Reshaping a minibinder against a response regulator receiver protein

The surface covered by the binder was a helical face of a response regulator receiver protein from Sphingobacteriaceae, together with neighbouring loops and the start of another helix. It was hydrophobic in the middle and largely acidic around the rim. Nothing here was made or assayed, so all structures and outcomes are computed predictions.

Target sequence: MSKKIIVIEDNHDILDMIAYILEDEGYQVISSLNSEPLEDVENHKPNLILLDDWLPDSYGHDLCRELKASPATAHIPVLLISSVRNLQEIALECNADGFIRKPFDIEYLISTVRHHLDVKPLETSGH

Starting binder: MSKKEKREMLRKLVQEFFKLAQKFDEYIKDNGDDDDDDDDDDEIRKEFHEMMEGFLYLLRKLS

Backbone model:
């Protein structure tokens, strides 16, 4: 079963390009210009959320904080995306699992997403 | 050109357009006085989107 990623980005072109890139890697993508999909996360059952911090209806870090505070959704990896210089501090404050600083390359997007989806690498087989 | 070489070249084109879209978005957001240019920014974003939509359409046809 392919992994499912919610992508929240208020720029149509960036959103469409991220969706194209991730779909080409074999992921299912739920894309939105606003936070609407996060109102129904339990039905979507995503394996990872890419969340722009500056949204027309809210701040992504506030939404991330809410997701992490709920036992039903706290386990879902959340990556904040933004161009702000203090993004690392913002991500720590809201308990995001990581962050992606704009601008970023395709390869950085793919590798970062893959890393957070693959939380249990096989190298631990030696135990 | 082999299928693998074409796919690799398309990936490079996608990377360039992805960089362009991000730089354009950054320019619009960082333009210093957003509060008095709202209508002009919306029209420019729409025109840029139509161009990028055409590019994505071509990408999907080439894939």
């Amino acid at each position: 079963m392919s992994k499912k990623i919610i992508v929240i980005e208020d720029n149509h072109d960036i959103l469409d390009m991220i969706a194209y890139i991730l779909e080409d890697e074999g992921y299912q993508v739920i894309s939105s210009l606003n936070s609407e999909p996060l109102e129904d996360v339990e039905n979507h059952k995503p394996n990872l959320i890419l969340l722009d911090d500056w949204l027309p209806d809210s701040y992504g870090h506030d939404l991330c904080r809410e997701l992490k505070a709920s036992p039903a959704t706290a386990h879902i990896p959340v990556l904040l995306i933004s161009s702000v210089r203090n993004l690392q501090e913002i991500a720590l404050e809201c308990n995001a699992d990581g962050f992606i600083r704009k601008p970023f390359d395709i390869e950085y997007l793919i590798s970062t997403v893959r890393h957070h989806l693959d939380v249990k690498p096989l190298e631990t087989s030696g135990h | 050109m082999s299928k693998k070489e074409k796919r690799e070249m398309l990936r490079k084109l996608v990377q360039e357009f992805f960089k362009l879209a991000q730089k354009f978005d950054e320019y619009i957001k960082d333009n210093g006085d957003d509060d008095d240019d709202d209508d002009d920014d919306d029209e420019i974003r729409k025109e840029f989107h139509e161009m990028m939509e055409g590019f994505l359409y071509l990408l999907r046809k080439l894939s």

The 63-residue binder lay across this face with two helices. From the first, Phe18 rested among the target's Met17, Ile18, Ile21 and Phe104, while Arg7 and Arg11 paired with rim carboxylates. The second ran alongside the target from His12 to Tyr20. Every step applied swaps to the current lead, initially this design, and was judged against it.

The first step put asparagine in place of the binder's Gln15, and predicted affinity was maintained. The shorter amide still lay against the target's Asp105 and Ile106 and hydrogen-bonded to the Ile106 backbone, so either length seemed adequate. The starting design remained the lead.

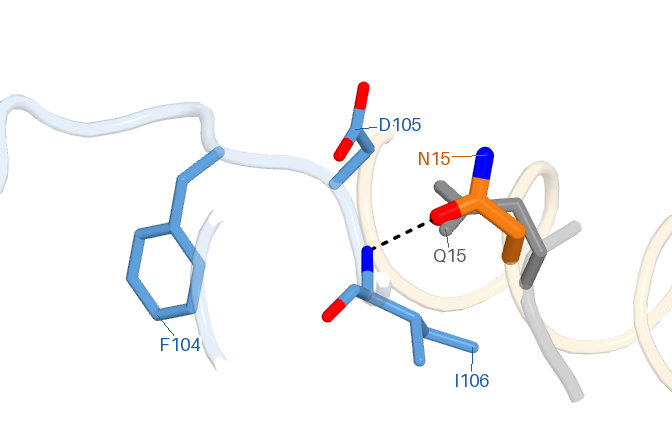
Asparagine in place of Gln15 near the target's Phe104, Asp105 and Ile106, with the old side chain gray, the new one orange and target residues blue. Here and below, any dashes link polar atoms that lie close in one sampled model; some don't hold up in repeat predictions, and the text doesn't count them.

With methionine in place of Ala21 and arginine in place of Met52, the variant looked like a worse binder in the model. Ala21 had only grazed the target's Ile14, and Met52 had leaned on its Asp13. The variant could not be placed reliably, so crowding by the larger side chains is only a guess.

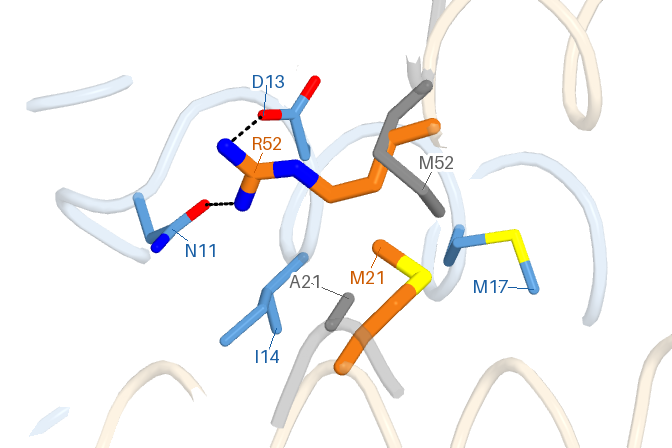
Arginine in place of Met52 and methionine in place of Ala21, with the target's Asn11, Asp13, Ile14 and Met17.

Given glycine in place of Lys19, leucine for Phe48, phenylalanine for His49 and isoleucine for Leu59, the binder's hold was expected to loosen. No dependable complex emerged. Phenylalanine could not reproduce the hydrogen bond from His49 to the target's Asp13, and glycine tends to destabilize helices; either might have mattered.

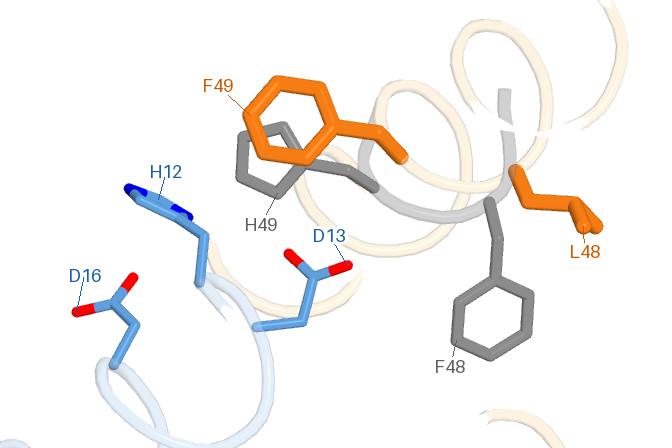
Phenylalanine in place of His49 and leucine in place of Phe48, by the target's His12, Asp13 and Asp16.

Histidine in place of Arg11, lysine for Gln22, valine for Phe55 and serine for Leu56 brought a large predicted loss, with the binding geometry unresolved. Arg11 had formed salt bridges to the target's Asp24, Glu25 and Glu107, while Phe55 and Leu56 had covered its Met17. Charge pairing and hydrophobic cover probably both suffered.

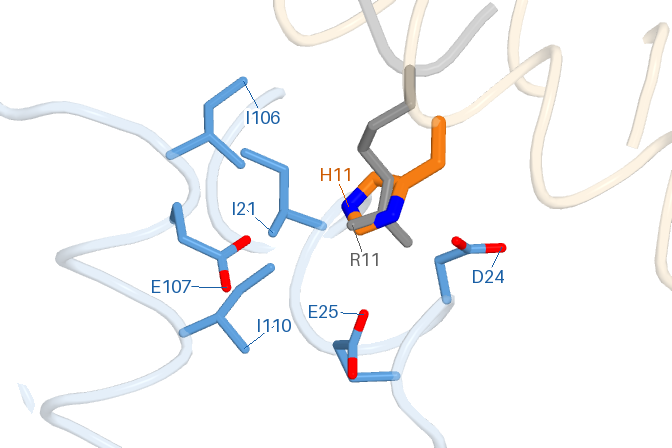
Histidine in place of Arg11, near the target's Ile21, Asp24, Glu25, Ile106 and Glu107.

Next came lysine in place of Gln22 and leucine in place of Asp25, and computed affinity fell steeply. Gln22 had hydrogen-bonded to the backbone of the target's Phe104, and Asp25 to its Asn11. The new arrangement was uncertain, but leucine has no side-chain group to make such a bond.

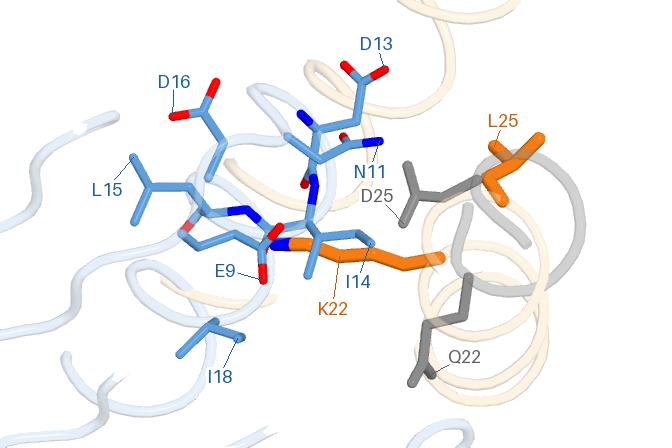
Lysine in place of Gln22 and leucine in place of Asp25, laid onto the earlier pose near the target's Glu9, Asn11 and Ile14.

The variant with glutamate in place of Arg7 and serine in place of Gln22 was modelled as a poorer binder, without a trustworthy placement. Reversing the charge at position 7 would turn a salt bridge with the target's Asp24 into repulsion, and serine was probably too short to reach the Phe104 backbone.

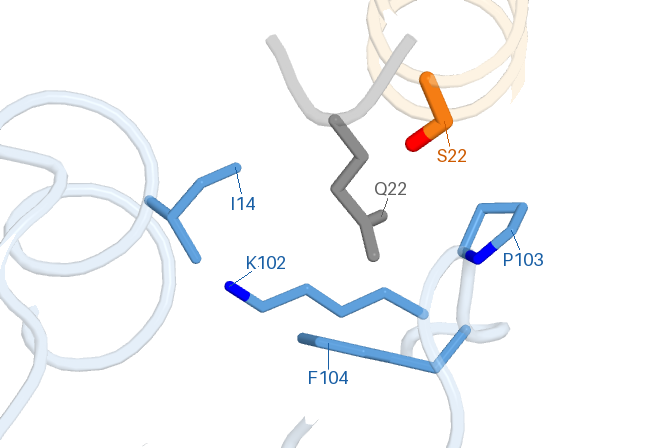
Serine in place of Gln22, beside the target's Ile14, Lys102, Pro103 and Phe104.

With histidine in place of both Gln15 and Phe48, the hold was predicted to weaken. Gln15 had bonded to the target's Ile106 backbone, whereas Phe48 had merely brushed its Asp13. A rigid ring may fit position 15 less well than an amide, though the model was too uncertain to tell.

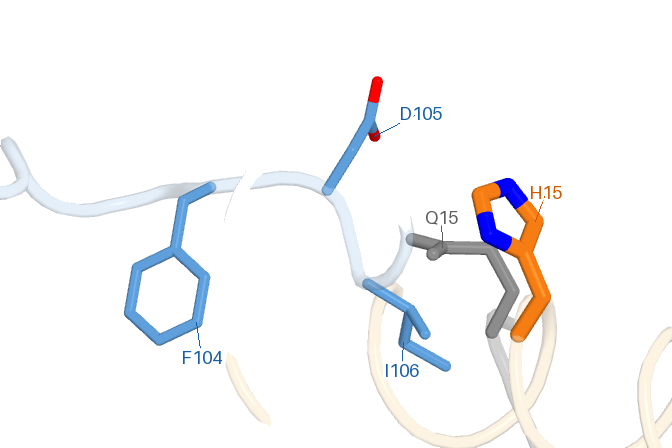
Histidine in place of Gln15, with the target's Phe104, Asp105 and Ile106.

Glutamate in place of Gln22, on its own, gave a predicted loss and no convincing complex. Glutamine had fitted between the target's Ile14 and Pro103 while bonding to the Phe104 backbone. Glutamate has nearly the same shape but is charged and lacks the amide's hydrogen-bond donor, suggesting that the neutral amide itself mattered.

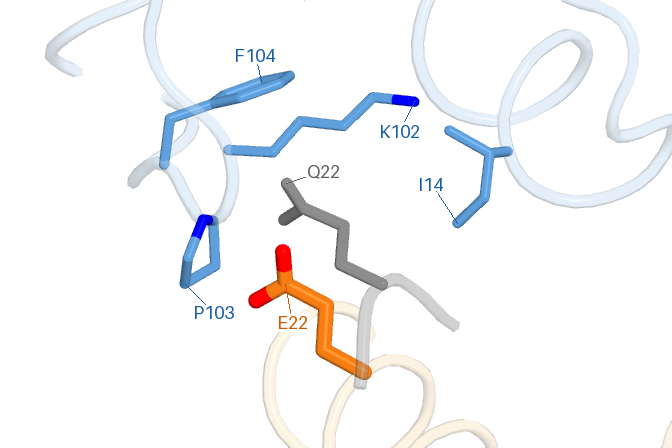
Glutamate in place of Gln22, next to the target's Ile14, Lys102, Pro103 and Phe104.

After arginine in place of Gln22 and threonine in place of Ser63, predicted affinity dropped sharply, and the binder's position became doubtful. Threonine retained the kind of hydroxyl that had bonded to the target's Tyr20, so I would suspect the long, charged arginine, although the swaps were not separated.

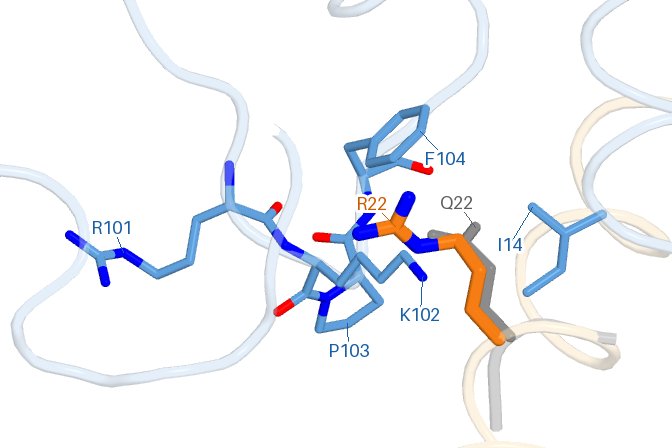
Arginine in place of Gln22, laid onto the earlier pose by the target's Ile14, Lys102, Pro103 and Phe104.

Alanine in place of Val14, phenylalanine for Lys29, valine for Leu59 and lysine for Arg60 made what looked computationally like a worse binder. Val14, Leu59 and Arg60 had all touched the target's Tyr20, and Lys29 had paired with its Asp10. Without a credible pose, the cause could not be narrowed down.

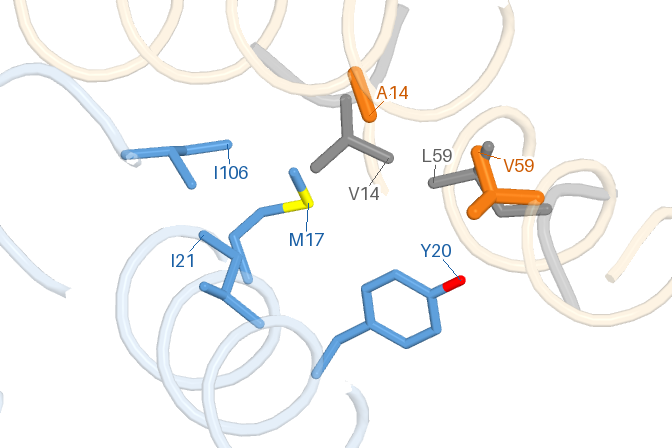
Alanine in place of Val14 and valine in place of Leu59, around the target's Met17, Tyr20, Ile21 and Ile106.

With alanine in place of Arg11, tyrosine for Phe18, arginine for Lys29 and methionine for Leu59, the hold was expected to loosen greatly. The docking was unreliable, but alanine could not sustain the salt bridges of Arg11, and tyrosine would bring a hydroxyl into the greasy site around Phe18.

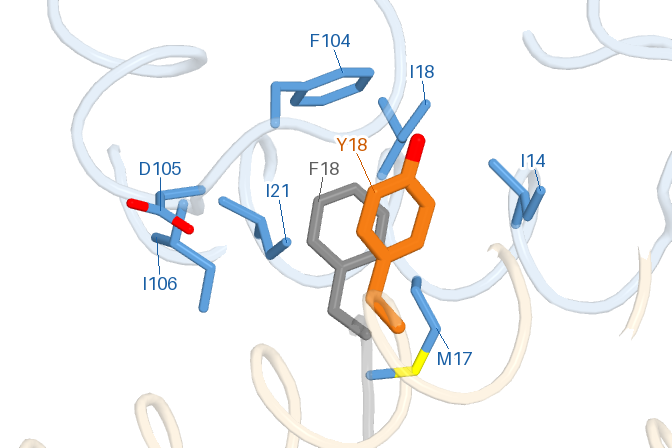
Tyrosine in place of Phe18, laid onto the earlier pose among the target's Met17, Ile18, Ile21 and Phe104.

Lysine in place of Arg7, alanine for Phe18, methionine for Ala21 and asparagine for Gln22 produced a large computed loss and no well-defined complex. Removing the ring plausibly left the target's hydrophobic centre unfilled, and the shorter amide may have missed its Phe104 backbone. The starting design was still the lead.

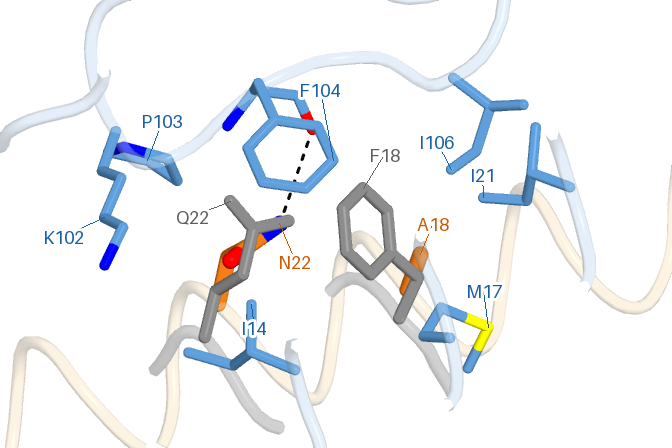
Alanine in place of Phe18 and asparagine in place of Gln22, facing the target's Ile14, Met17, Ile21 and Phe104.

Following alanine in place of Leu59, predicted affinity increased. Alanine still touched the target's Tyr20, and the binder's Phe18 gained contact with Asp105. Perhaps the small side chain let the binder settle more closely, though the contacts explain little. This became the current lead.

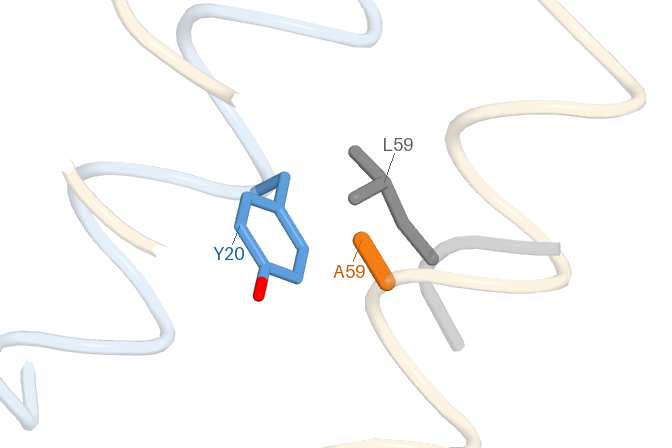
Alanine in place of Leu59, against the target's Tyr20.

With threonine in place of both Val14 and Met52, the variant looked like a far better binder in the model. Thr14 stayed against the target's Tyr20 and Ile106 but let go of Ile21. Thr52 touched Asp13 and Met17, as the methionine had in the lead, and added a hydrogen bond to Asp13. Elsewhere, the binder's Arg11 gained a salt bridge to Glu107 and its Phe17 reached Met17, while Phe18 lost Asp105. A small hydroxyl-bearing residue plausibly suited the border between acid and hydrophobe, but neither swap was tried alone. Both were carried forward.

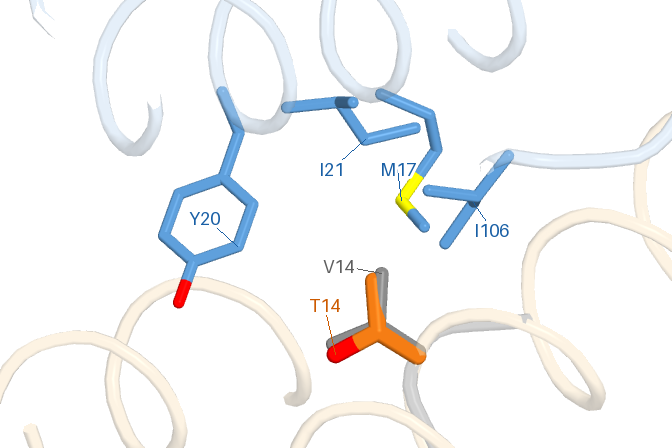
Threonine in place of Val14, with the target's Met17, Tyr20, Ile21 and Ile106.

Given asparagine in place of Arg7 and histidine in place of Phe55, the hold was predicted to slacken markedly. The binder's Arg7 and Arg11 both lost their salt bridges to the target's Asp24, and Thr52 lost its bond to Asp13. His55 still met Met17, but a polar ring was presumably a poorer partner.

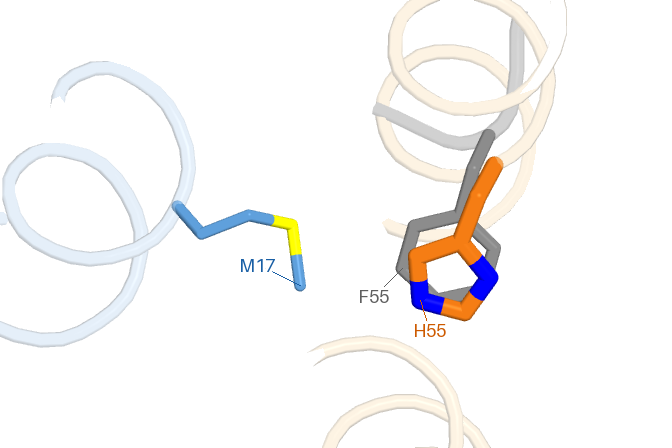
Histidine in place of Phe55, beside the target's Met17.

Tryptophan in place of Gln15 and leucine in place of Gln22 led to a large predicted loss. The new side chains touched the target's Ile106 and Ile14 respectively, but the hydrogen bonds to the Ile106 and Phe104 backbones vanished. The binder's Arg11 and Thr14 also left Ile106, and Phe55 left Met17. Hydrophobic bulk apparently could not replace those polar anchors.

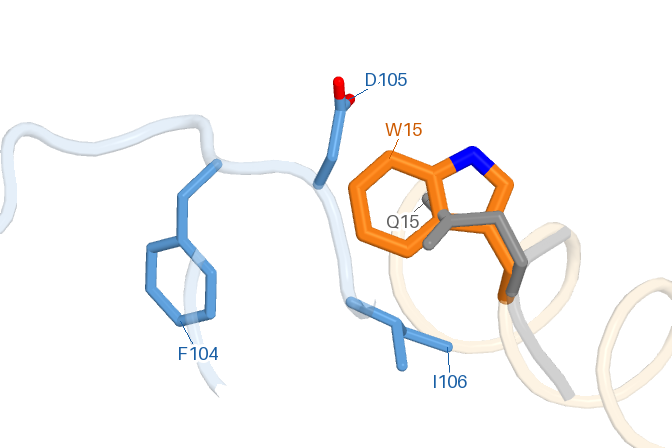
Tryptophan in place of Gln15, by the target's Phe104, Asp105 and Ile106.

With histidine in place of Phe18, methionine for Ala21, alanine for Asp25 and phenylalanine for Leu56, computed affinity decreased greatly. No placement was secure. The swaps put a polar ring at the hydrophobic centre, removed the group bonded to the target's Asn11 and enlarged other interface residues, so several causes were possible.

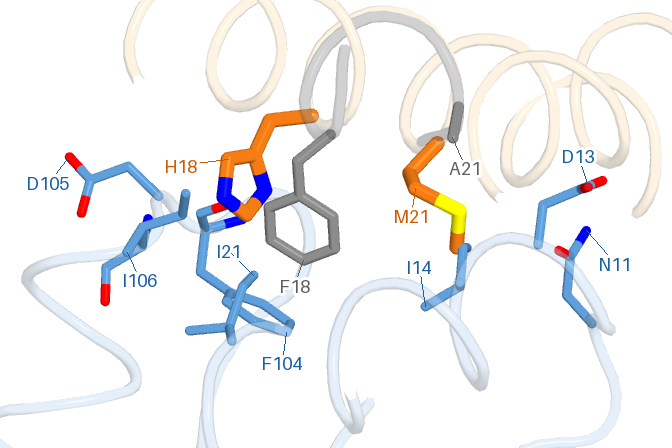
Histidine in place of Phe18 and methionine in place of Ala21, laid onto the earlier pose near the target's Ile14, Ile21 and Phe104.

Asparagine in place of Gln15, methionine for Lys19, asparagine for Lys23 and arginine for His49 gave a variant modelled as a better binder. His49 had touched the target's His12 and bonded to Asp13; arginine hydrogen-bonded to His12, including its backbone, and formed salt bridges with Asp13 and Asp16. Met19 lay against Pro103 and Asp105, where lysine had found no lasting partner. Asn15 kept the Ile106 backbone bond and Asn23 skimmed Pro103, although Arg11 lost Asp24. Arg49 and Met19 seemed the likeliest contributors, but were not isolated. All four swaps entered the lead.

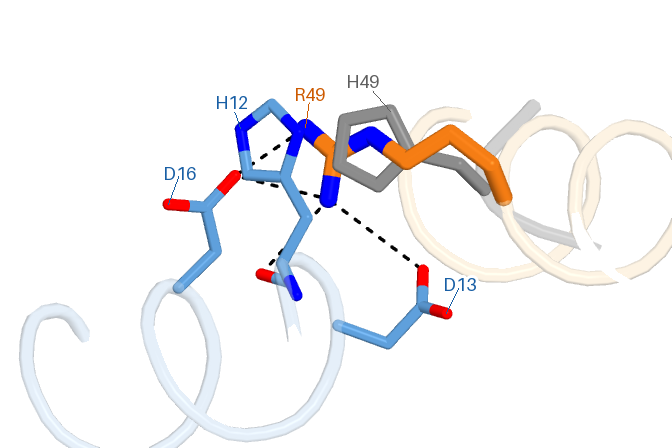
Arginine in place of His49, with the target's His12, Asp13 and Asp16.

With asparagine in place of Arg45, arginine for Phe48, histidine for Arg49 and asparagine for Thr52, the hold was expected to weaken severely. His49 bonded to the target's Asp13 but gave up the salt bridges and the His12 hydrogen bonds. Asn52 bonded to the Asp13 backbone instead, Arg48 scarcely reached the target, and Asn45 made no stable contact. The thinner network around Asp13 probably contributed, and the lead stood.

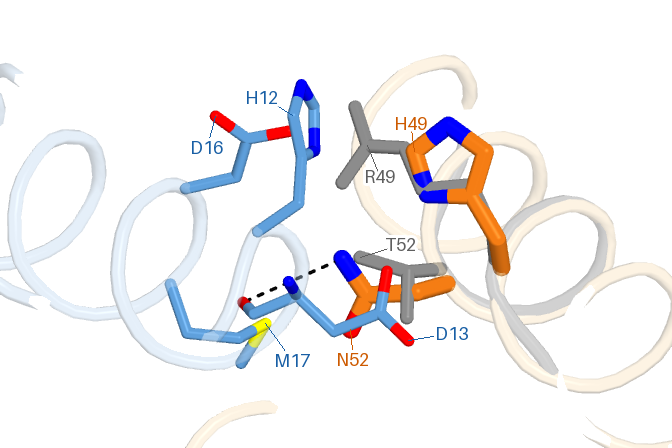
Histidine in place of Arg49 and asparagine in place of Thr52, near the target's His12, Asp13, Asp16 and Met17.

The best design overall therefore carried Thr14, Asn15, Met19, Asn23, Arg49, Thr52 and Ala59. It was predicted to bind far better than the start, with a confidently modelled interface.

Final binder: MSKKEKREMLRKLTNEFFMLAQNFDEYIKDNGDDDDDDDDDDEIRKEFREMTEGFLYLARKLS

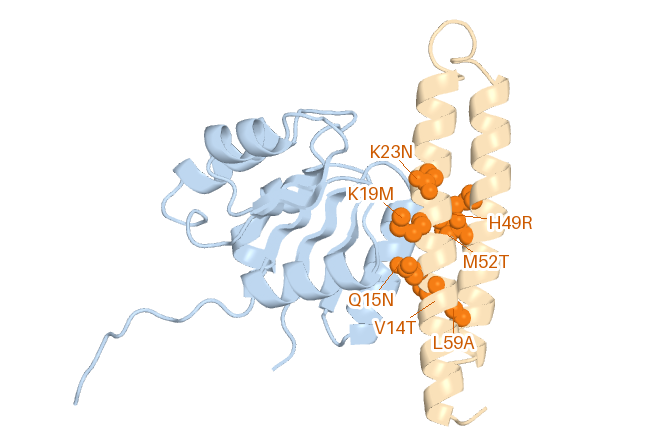
The whole final complex, with the target pale blue, the binder pale orange and side chains that differ from the start as orange spheres.

For this target, the predictions favor a hydrophobic centre ringed by well-placed polar groups. The binder's Phe18 sat among the target's Met17, Ile18, Ile21 and Phe104, with Phe17, Phe55 and Leu56 completing the cover of Met17. The exposed backbone at the target's Phe104 and Ile106 was best served by neutral amides: glutamine at binder position 22, and glutamine or asparagine at 15. Along the rim, the favored binder residues were Arg11 toward the target's Glu25, Asp25 toward Asn11, Arg49 toward Asp13 and Asp16, and Thr52 toward Asp13. Small residues at 14 and 59 suited the target's Tyr20, and Met19 added contact with its Pro103.

The predictions argue against replacing Gln22, even with glutamate, and against shrinking Phe18 or making it polar. Enlarging Ala21, putting a ring at 15 or removing positive charge from 7 or 11 also fared poorly. Most of these warnings came from combined swaps, so only the one against glutamate at 22 rests on an isolated change.